# Reading a Nanobody Interface, One Substitution at a Time

What is the target? It is the YcgL domain-containing protein CODIS_04590; the stretch shown may be one domain of it. The binder is a nanobody of 124 residues, and both chains are numbered sequentially from their first residue.

Target sequence: MTESGLPCWIYRSPRKDEMYLYITREDDFSCVPEALLQRFGNPVRVMEITLTEQRTLAREDIRLVMANLISQGFHLQMPPKMDVDLYLGD

Starting binder sequence: QVQLVESGGGLVQAGGSLRLSCAASGRTSSIEIMGWFRQAPGKEREFVAAILWSSDFTYYADSVKGRFTISRDNAKNTVYLQMNSLKPEDTAVYYCAARVKSSSRTYGGGFRYWGQGTQVTVSS

Computed backbone of the complex, before any changes:
Amino acid sequence: MTESGLPCWIYRSPRKDEMYLYITREDDFSCVPEALLQRFGNPVRVMEITLTEQRTLAREDIRLVMANLISQGFHLQMPPKMDVDLYLGD
Amino acid sequence: QVQLVESGGGLVQAGGSLRLSCAASGRTSSIEIMGWFRQAPGKEREFVAAILWSSDFTYYADSVKGRFTISRDNAKNTVYLQMNSLKPEDTAVYYCAARVKSSSRTYGGGFRYWGQGTQVTVSS
């Protein structure tokens, strides 16, 4: 109640590398076109996050993501681009 | 099955204010998001503002930020759009819309339920 934000659930595609699907209600894909879901495959949950305009996403414009989630109920994304030096320690 | 009825439209001079209301009825417990859209003659319908039904989250199109405020009264199942500092370019038919919770993938996205619209005319 004390914090306002847009709840968001992020899923990855088991069929398409680096493809992510954002929705506003856990496991509710009713806003996602059927053809997209067929090509995406069975979504695999990655994380839950609350979005605000002040939040920074690594590779996405937060305003674009929120606009898509509000207007159509989903956002389709490639994964955030990561700096090579951030991943050298793997 | 959600029914939406808008009211409060009318003619107003530039710089003036109007308050739109949208009363929801039917299965209102299924409402996830309520929003306002508008359509000017010869133009595509455009998003104006939205509010989550269960939180204080609001979101506005850039063209109305700072001038319009969306709010709700859950006891009355009603959403409001307070429009201040109106400009002639705000002239449009304003539609209330609702997005509902669903477990069906075939539902088809976005805002499913729409009101009939209320005309807002801003004269210079």

Where does the binder sit? On the target's side, the site joins a helix face (Arg63, Met66, Ala67, Leu69, Ile70, Ser71, Gln72), a long loop from Thr24 to Pro33, and an edge formed by Ser4, Gly5, Leu6 and Pro7. It is part greasy and part polar, with Arg25, Asp27 and Asp28 bringing charge to the loop.

The starting binder meets the greasy part with Phe47, Leu52, Phe57 and Tyr59. Its Lys65 pairs with target Glu53, and its CDR3, the longest loop, lies along the target's loop and helix.

Every structure and every outcome here is computed; nothing has been measured. Each variant below is compared with the running best, meaning the best design so far, and replaces it only if predicted to bind better.

## 1. Leu52 to Val, Arg99 to Ala, Ser102 to Arg

Evaluate Leu52 to Val in CDR2 with Arg99 to Ala and Ser102 to Arg in CDR3: better binder, worse binder, or equivalent?

Result: Worse binder, by a large predicted margin; the running best stands. Before the change, Leu52 packs on target Leu6, Arg99 hydrogen-bonds to Thr24 and to the backbone of Leu69 and Ile70, and Ser102 only grazes the loop. The variant has no reliable modelled pose, so its new contacts can't be read. Alanine can't replace arginine's side-chain hydrogen bonds, a likely part of the loss, though three substitutions share the blame.

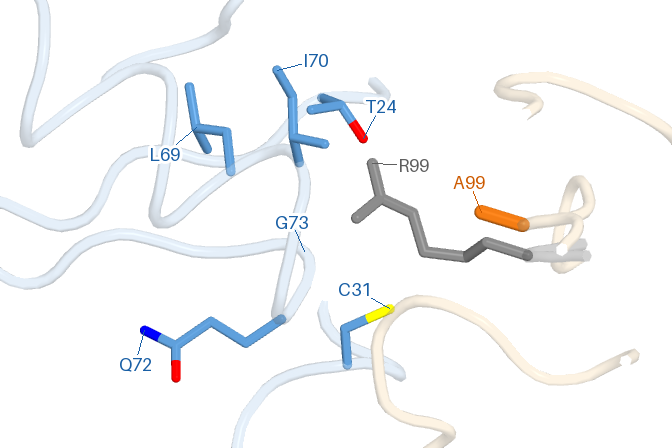
Arg99 to Ala in close-up, with the old side chain gray, the new one orange, and target residues Thr24, Cys31, Leu69, Ile70, Gln72 and Gly73 blue. Dashes in these pictures mark polar contacts in a single prediction; the text counts only contacts that most of the models share.

## 2. Ile33 to Val, Asp56 to Gly

Is Ile33 to Val in CDR1, together with Asp56 to Gly in CDR2, likely to strengthen binding?

Result: No, it probably weakens it; the running best is kept. Ile33 lightly touches target Ile70, and the backbone of Asp56 hydrogen-bonds to Ser4. The variant's pose is too uncertain to interpret. Glycine also has a backbone that could make such a bond, so the known contacts don't explain the predicted loss.

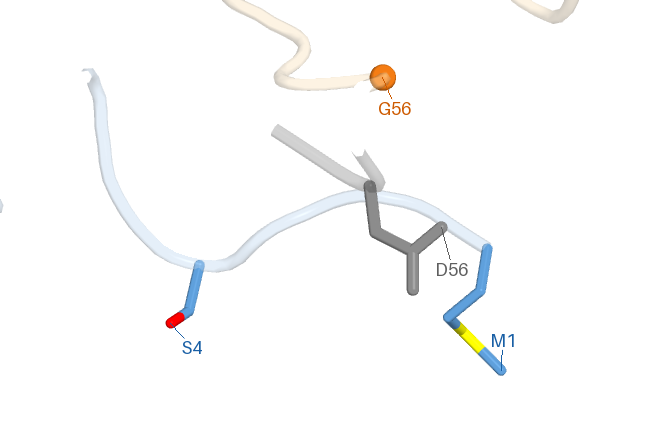
Asp56 to Gly in close-up, with target residues Met1 and Ser4.

## 3. Phe111 to Tyr

Would the Phe111 to Tyr variant, changed near the end of CDR3, bind the target less well than the running best?

Result: No, it is predicted to bind better, and Tyr111 joins the running best. Phe111 merely brushes Ile70 and Ser71. Tyr111 packs on Ser71, and its side chain hydrogen-bonds to the backbone of Ile70. The added hydroxyl plausibly explains the gain, since phenylalanine has no polar group to offer. There are costs: Asp56 loses its bond to Ser4, and the binder's Glu32 now sits near Asp28, negative beside negative.

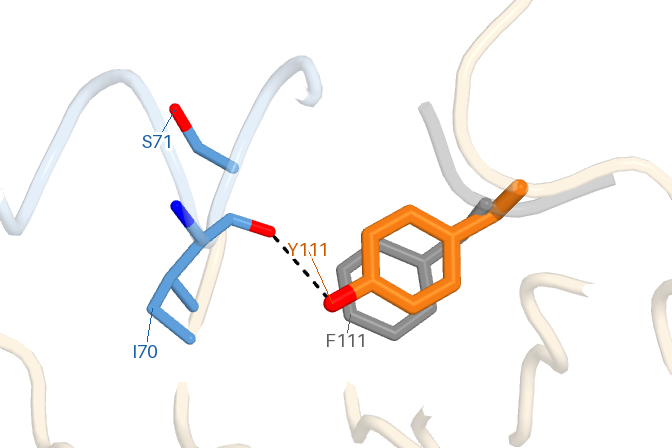
Phe111 to Tyr in close-up, with target residues Ile70 and Ser71.

## 4. Glu32 to Tyr, Ser104 to Gly

Assess whether Glu32 to Tyr in CDR1, paired with Ser104 to Gly in CDR3, damages binding to the target.

Result: It doesn't; predicted binding is stable, and neither substitution is carried forward. Tyr32 keeps the hydrogen bond to Thr24 and removes the negative charge near Asp28. Gly104 makes only light contact with the loop, as Ser104 did. Elsewhere, the binder's Tyr107 gains packing on Cys31, Val32 and Pro33. These changes look favorable, so the contacts don't explain the flat outcome.

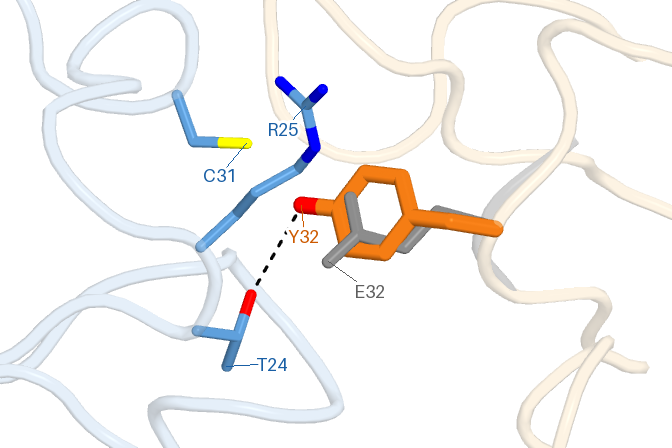
Glu32 to Tyr in close-up, with target residues Thr24, Arg25 and Cys31.

## 5. Phe57 to Leu, Arg99 to Asn

Up, down, or flat: what happens to binding after Phe57 to Leu in CDR2 and Arg99 to Asn in CDR3?

Result: Down, and far down, by prediction; the running best is unchanged. Phe57 packs on Ser4, Gly5, Leu6 and Met66. Arg99 hydrogen-bonds to Thr24 and the Leu69 backbone, and packs on Cys31. No trustworthy pose emerges for the variant. Leucine lacks the aromatic ring and asparagine is shorter and uncharged, so both anchors may be weakened, but the pair can't be separated.

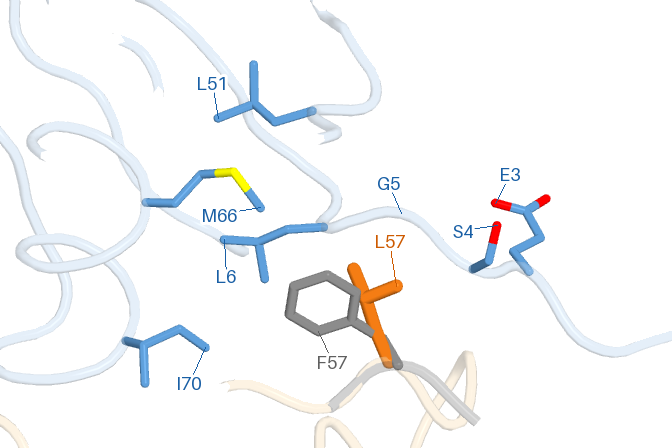
Phe57 to Leu in close-up, with the variant laid onto the earlier design's pose and target residues Glu3, Ser4, Gly5, Leu6, Leu51, Met66 and Ile70.

## 6. Tyr107 to Glu, Tyr111 to Lys

Evaluate Tyr107 to Glu with Tyr111 to Lys, both in CDR3: better binder, worse binder, or equivalent?

Result: Worse binder, with a large predicted drop; both tyrosines stay. Tyr107 has only slight contact with Ser30 and Cys31, while Tyr111 holds the Ile70 backbone and packs on Ser71. The variant can't be placed with confidence. Lysine gives up the aromatic ring at position 111, which may contribute, but the glutamate arrives at the same time.

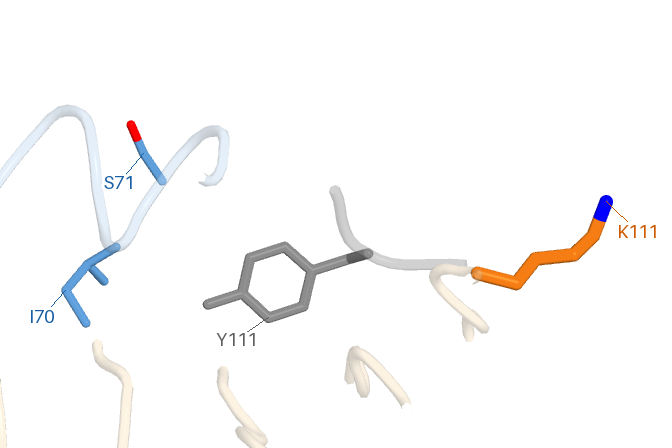
Tyr111 to Lys in close-up, with the variant laid onto the earlier design's pose and target residues Ile70 and Ser71.

## 7. Ser104 to Gly, Gly108 to His

Is Ser104 to Gly, now joined by Gly108 to His in CDR3, likely to strengthen binding?

Result: Yes, likely; both substitutions enter the running best. Gly104 still touches the loop only lightly. His108 forms a backbone-to-backbone hydrogen bond with Ser30, which Gly108 had only grazed. Around them, Ala50 packs on Ile70, the backbone of Ser102 bonds to Arg25, and Arg105 packs on Phe29. The predicted gain probably reflects this fuller contact with the loop, and belongs to the pair.

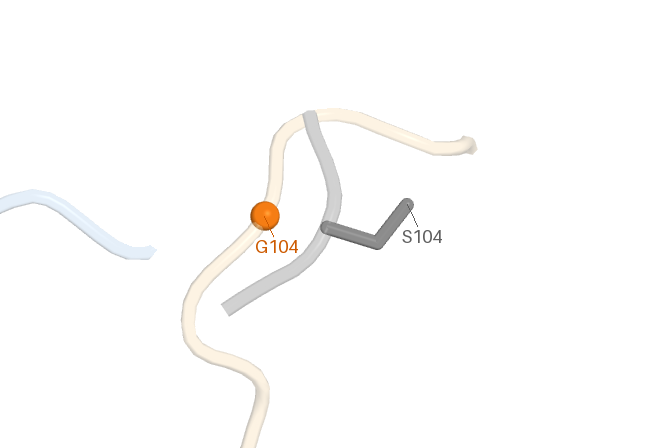
Ser104 to Gly in close-up, with no target residue close enough to be drawn.

## 8. Ser102 to Gly, Ser103 to Ala

Would a variant with Ser102 to Gly and Ser103 to Ala, neighbors in CDR3, bind the target less well than the running best?

Result: Yes, far less well, by prediction; both serines remain. The backbone of Ser102 had bonded to Arg25 and Asp28, whereas Gly102 just grazes Asp28. Position 103 has no steady contact before or after. Arg105 trades its packing on Phe29 for a hydrogen bond to the Val32 backbone, and the binder's Lys101 ends up near Arg25. Those two positive charges should repel, one possible reason among several.

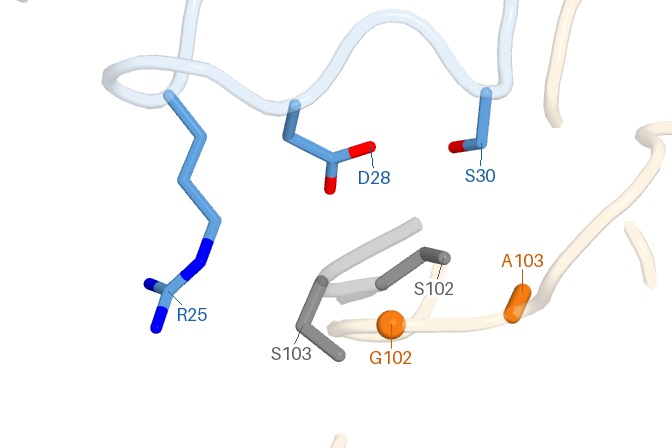
Ser102 to Gly and Ser103 to Ala in close-up, with target residues Arg25, Asp28 and Ser30.

## 9. Ser102 to Gly, Gly110 to Val

Assess whether Ser102 to Gly, this time with Gly110 to Val in CDR3, damages binding to the target.

Result: It doesn't; predicted binding improves, and both substitutions are carried forward. Gly102 now keeps the backbone bonds to Arg25 and Asp28. Val110 packs on Cys31 and Gln72, where Gly110 had little contact, and Gly104 gains a backbone-to-backbone bond with Asp27. Valine offers a nonpolar side chain where glycine has none, which may help, though the outcome belongs to the pair.

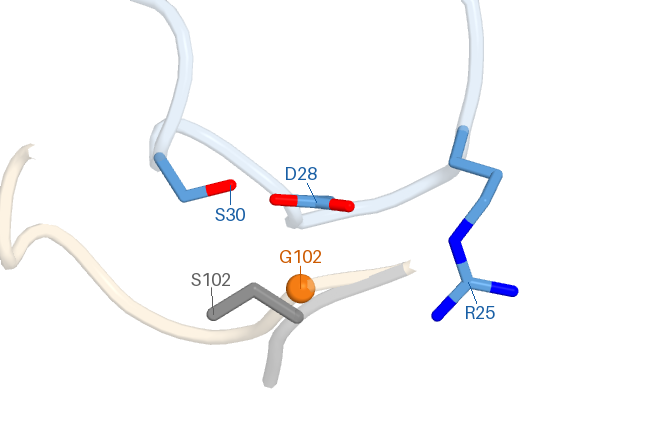
Ser102 to Gly in close-up, with target residues Arg25, Asp28 and Ser30.

## 10. Ser103 to Thr, Val110 to Ile

Up, down, or flat: what happens to binding after Ser103 to Thr and Val110 to Ile in CDR3?

Result: Down, by a large predicted margin; the running best stands. Thr103 loses the slight contacts Ser103 had with Asp27, Asp28 and Ser30. Ile110 stays on Gln72 but exchanges Cys31 for Gly73, perhaps because it is bulkier. Glu32 drops its bond to Thr24 and forms a salt bridge with Arg25, while Ile33 gains packing on Ile70. With contacts both won and lost, the size of the drop isn't explained.

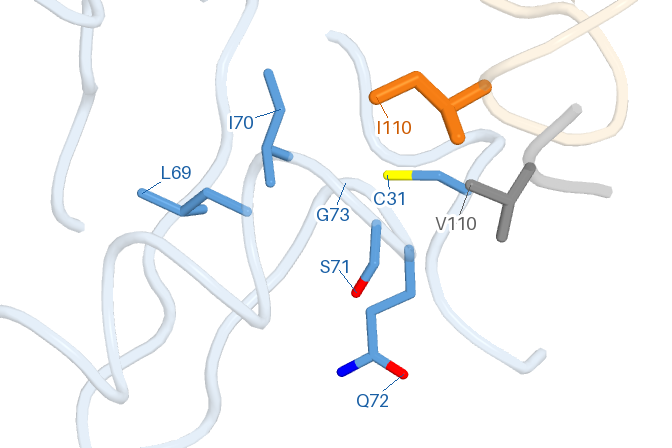
Val110 to Ile in close-up, with target residues Cys31, Leu69, Ile70, Ser71, Gln72 and Gly73.

## 11. His108 to Gly, Val110 to Gly

Evaluate His108 to Gly with Val110 to Gly, two CDR3 side chains removed together: better binder, worse binder, or equivalent?

Result: Worse binder, by prediction; His108 and Val110 stay. Gly108 keeps the backbone bond with Ser30 but loses the packing there. Gly110 hardly contacts Cys31 and Gln72. Arg99 gains a hydrogen bond to the Ile70 backbone, evidently not enough to compensate. Glycine has no side chain to pack with, which fits the loss, but the two positions aren't separated.

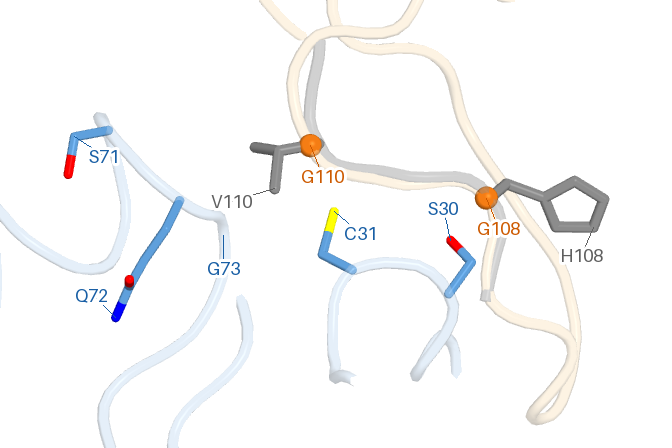
Val110 to Gly and His108 to Gly in close-up, with target residues Ser30, Cys31, Ser71, Gln72 and Gly73.

## 12. Arg99 to Tyr, Gly109 to Lys

Is Arg99 to Tyr, with Gly109 to Lys also in CDR3, likely to strengthen binding?

Result: No, it probably weakens it, and severely; the running best is retained. Arg99 bonds to Thr24 and the Leu69 backbone and packs on Cys31, while Gly109 lies lightly against Ser30 and Cys31. The model gives no dependable pose for the variant. Tyrosine lacks arginine's positive charge, and lysine puts a long, charged chain where there was none; either could hurt.

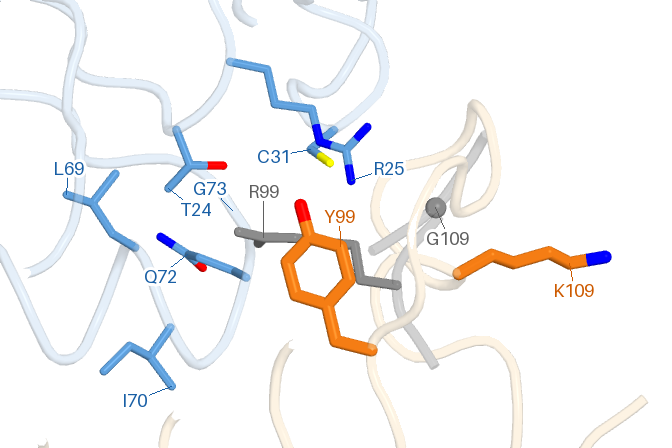
Arg99 to Tyr and Gly109 to Lys in close-up, with target residues Thr24, Arg25, Cys31, Leu69, Ile70, Gln72 and Gly73.

## 13. Ser103 to Ala

Would the Ser103 to Ala variant, a single CDR3 change, bind the target less well than the running best?

Result: No, about as well, by prediction; Ser103 is kept. The serine makes only passing contact with Asp27, Asp28 and Ser30. In the variant, the backbone of Ala103 hydrogen-bonds to Asp28. The serine hydroxyl therefore seems dispensable here.

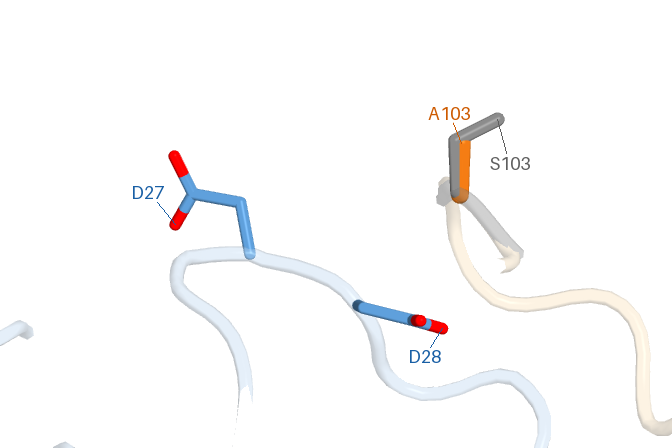
Ser103 to Ala in close-up, with target residues Asp27 and Asp28.

## 14. Lys101 to Asp, Ser103 to Asn, Val110 to Phe

Assess whether Lys101 to Asp, Ser103 to Asn and Val110 to Phe, all in CDR3, damage binding to the target.

Result: They do; predicted binding suffers, and none is carried forward. Lys101 had packed on Arg25, which Asp101 scarcely reaches. Asn103 has no steady contact. Phe110 spreads over Thr24, Cys31, Ile70, Gln72 and Gly73, more residues than Val110 touches. Glu32 again swaps Thr24 for a salt bridge with Arg25. The contacts don't say which change costs most.

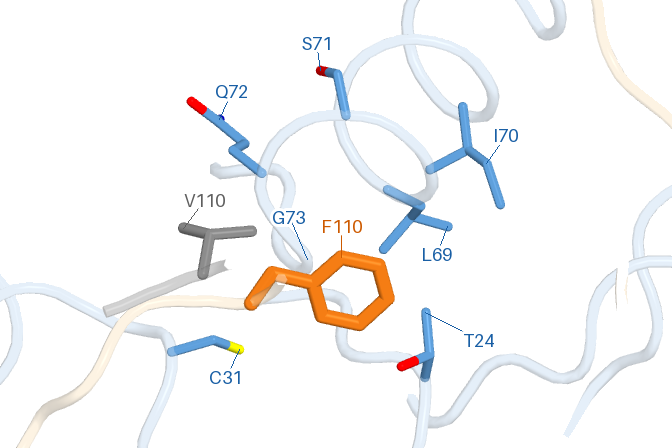
Val110 to Phe in close-up, with target residues Thr24, Cys31, Leu69, Ile70, Ser71, Gln72 and Gly73.

## 15. Gly104 to Arg, His108 to Gly, Val110 to Gly

Up, down, or flat: what happens to binding after Gly104 to Arg is added to His108 to Gly and Val110 to Gly?

Result: Down, by a large predicted margin; the running best is unchanged. Gly104 had backbone-to-backbone bonds with Asp27 and Phe29; Arg104 has only weak contact with Arg25, Asp28 and Ser30. The bond between position 108 and Ser30 disappears too. The two glycines alone cost less against this same running best, so Arg104 appears to add harm, perhaps through its like charge near Arg25.

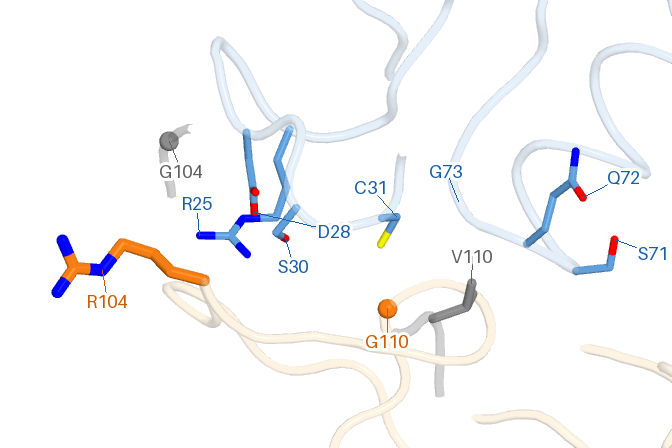
Val110 to Gly and Gly104 to Arg in close-up, with target residues Arg25, Asp28, Ser30, Cys31, Ser71, Gln72 and Gly73.

## 16. Gly104 to Tyr, Val110 to Ile

Evaluate Gly104 to Tyr with Val110 to Ile in CDR3: better binder, worse binder, or equivalent?

Result: Worse binder, with a large predicted loss; Gly104 and Val110 stay. Tyr104 packs on Ser30 but gives up the backbone bonds with Asp27 and Phe29. Ile110 again leaves Cys31 for Gly73. Arg99 now lies close to Arg25, an unfavorable pairing of positive charges that may contribute. The two substitutions can't be told apart.

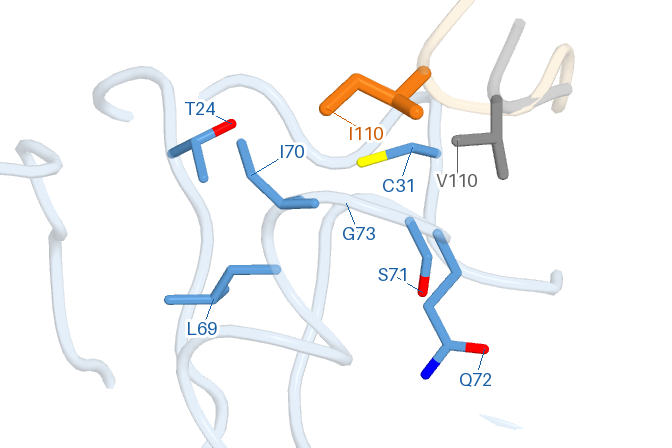
Val110 to Ile in close-up, with target residues Thr24, Cys31, Leu69, Ile70, Ser71, Gln72 and Gly73.

## 17. Ser55 to Arg, Phe57 to Leu

Is Ser55 to Arg, with Phe57 to Leu beside it in CDR2, likely to strengthen binding?

Result: No, it probably weakens it, by a wide margin; the running best stands. Position 55 has no steady contact either way. Phe57 packs on Gly5, Leu6 and Met66, but Leu57 holds none of them. The whole binder moves on the target, and Glu32 loses its contacts with Thr24 and Arg25. Leucine's smaller, non-aromatic side chain may be a poor substitute, though Arg55 came with it.

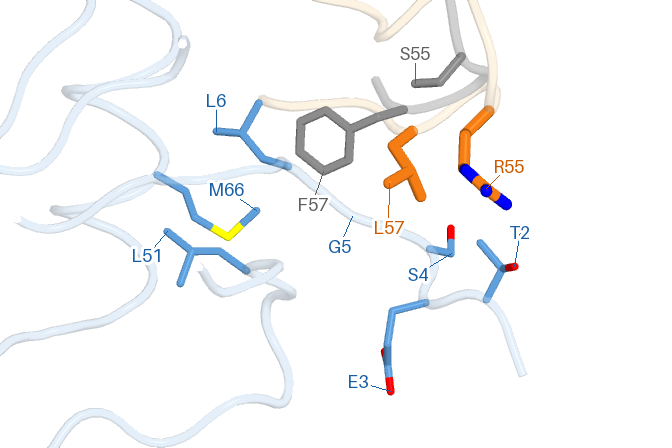
Phe57 to Leu and Ser55 to Arg in close-up, with target residues Thr2, Glu3, Ser4, Gly5, Leu6, Leu51 and Met66.

## 18. Glu32 to Tyr, Met34 to Val, Val100 to Pro

Would a variant with Glu32 to Tyr and Met34 to Val in CDR1, plus Val100 to Pro in CDR3, bind the target less well than the running best?

Result: No, it is predicted to bind better, and all three substitutions are carried forward. Tyr32 packs on Thr24 and Arg25, and its side chain hydrogen-bonds to the Thr24 backbone. It also removes the negative charge beside Asp28, a plausible benefit. Positions 34 and 100 have no steady target contact before or after, so their share is unknown.

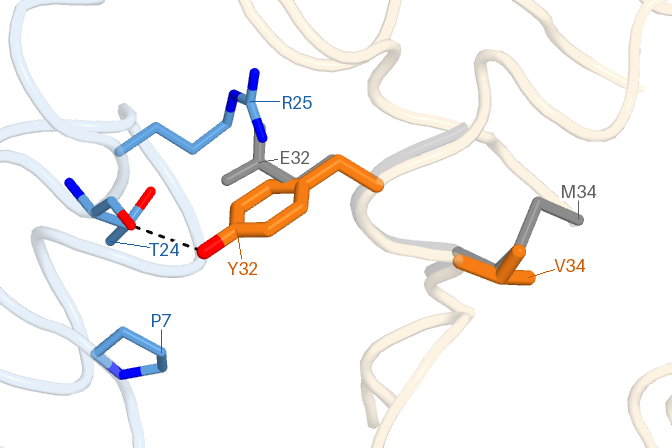
Glu32 to Tyr and Met34 to Val in close-up, with target residues Pro7, Thr24 and Arg25.

## The overall best

This last variant is the overall best, predicted to bind far better than the starting design. It carries Tyr32, Val34, Pro100, Gly102, Gly104, His108, Val110 and Tyr111. Its modelled interface is confident, but whether it truly binds is unknown.

Final binder sequence: QVQLVESGGGLVQAGGSLRLSCAASGRTSSIYIVGWFRQAPGKEREFVAAILWSSDFTYYADSVKGRFTISRDNAKNTVYLQMNSLKPEDTAVYYCAARPKGSGRTYHGVYRYWGQGTQVTVSS

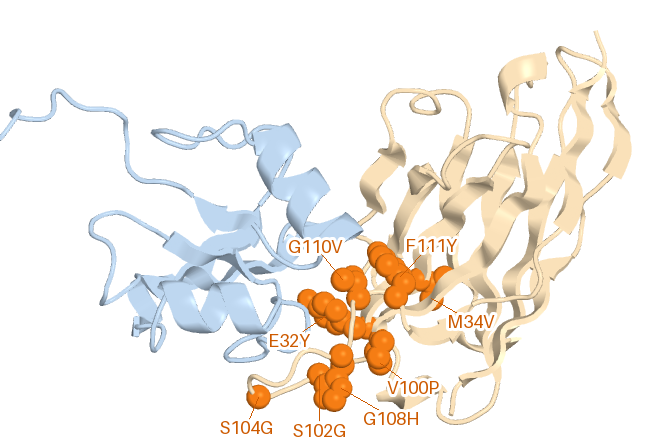
The whole final complex, with the target pale blue, the binder pale orange, and the side chains that differ from the start shown as orange spheres.

## What does this target want from a binder?

For the greasy patch around Leu6, Met66 and Ile70, the predictions favor aromatic side chains. Phe57 is the tested example: both variants with leucine there fell far, though each had a second change. Tyr59 also packs here, but was never varied.

At position 111, they favor an aromatic ring with a hydroxyl. Tyrosine beat phenylalanine on its own, while lysine failed in company.

At position 99, they favor arginine, which reaches Thr24. Alanine, asparagine and tyrosine all appeared in much weaker variants, never alone.

At position 110, a mid-sized nonpolar side chain looks best. Valine arrived in an improved pair; glycine, isoleucine and phenylalanine all came with losses, again in company.

Along the Thr24 to Pro33 loop, close backbone contact seems to matter. Glycine at 104 suits it, and arginine or tyrosine there is best avoided. Histidine at 108 is favored over glycine, though only in combinations. Position 103 tolerates alanine in the later design. Tyrosine at 32 was neutral in one combination and part of a gain in another.

What should be avoided? Above all, trading away Phe57 or Arg99, adding bulk at 104, and placing more positive charge near Arg25. And a longer list of contacts is no guarantee: Phe110 touched more of the target, yet its variant was predicted to bind less well.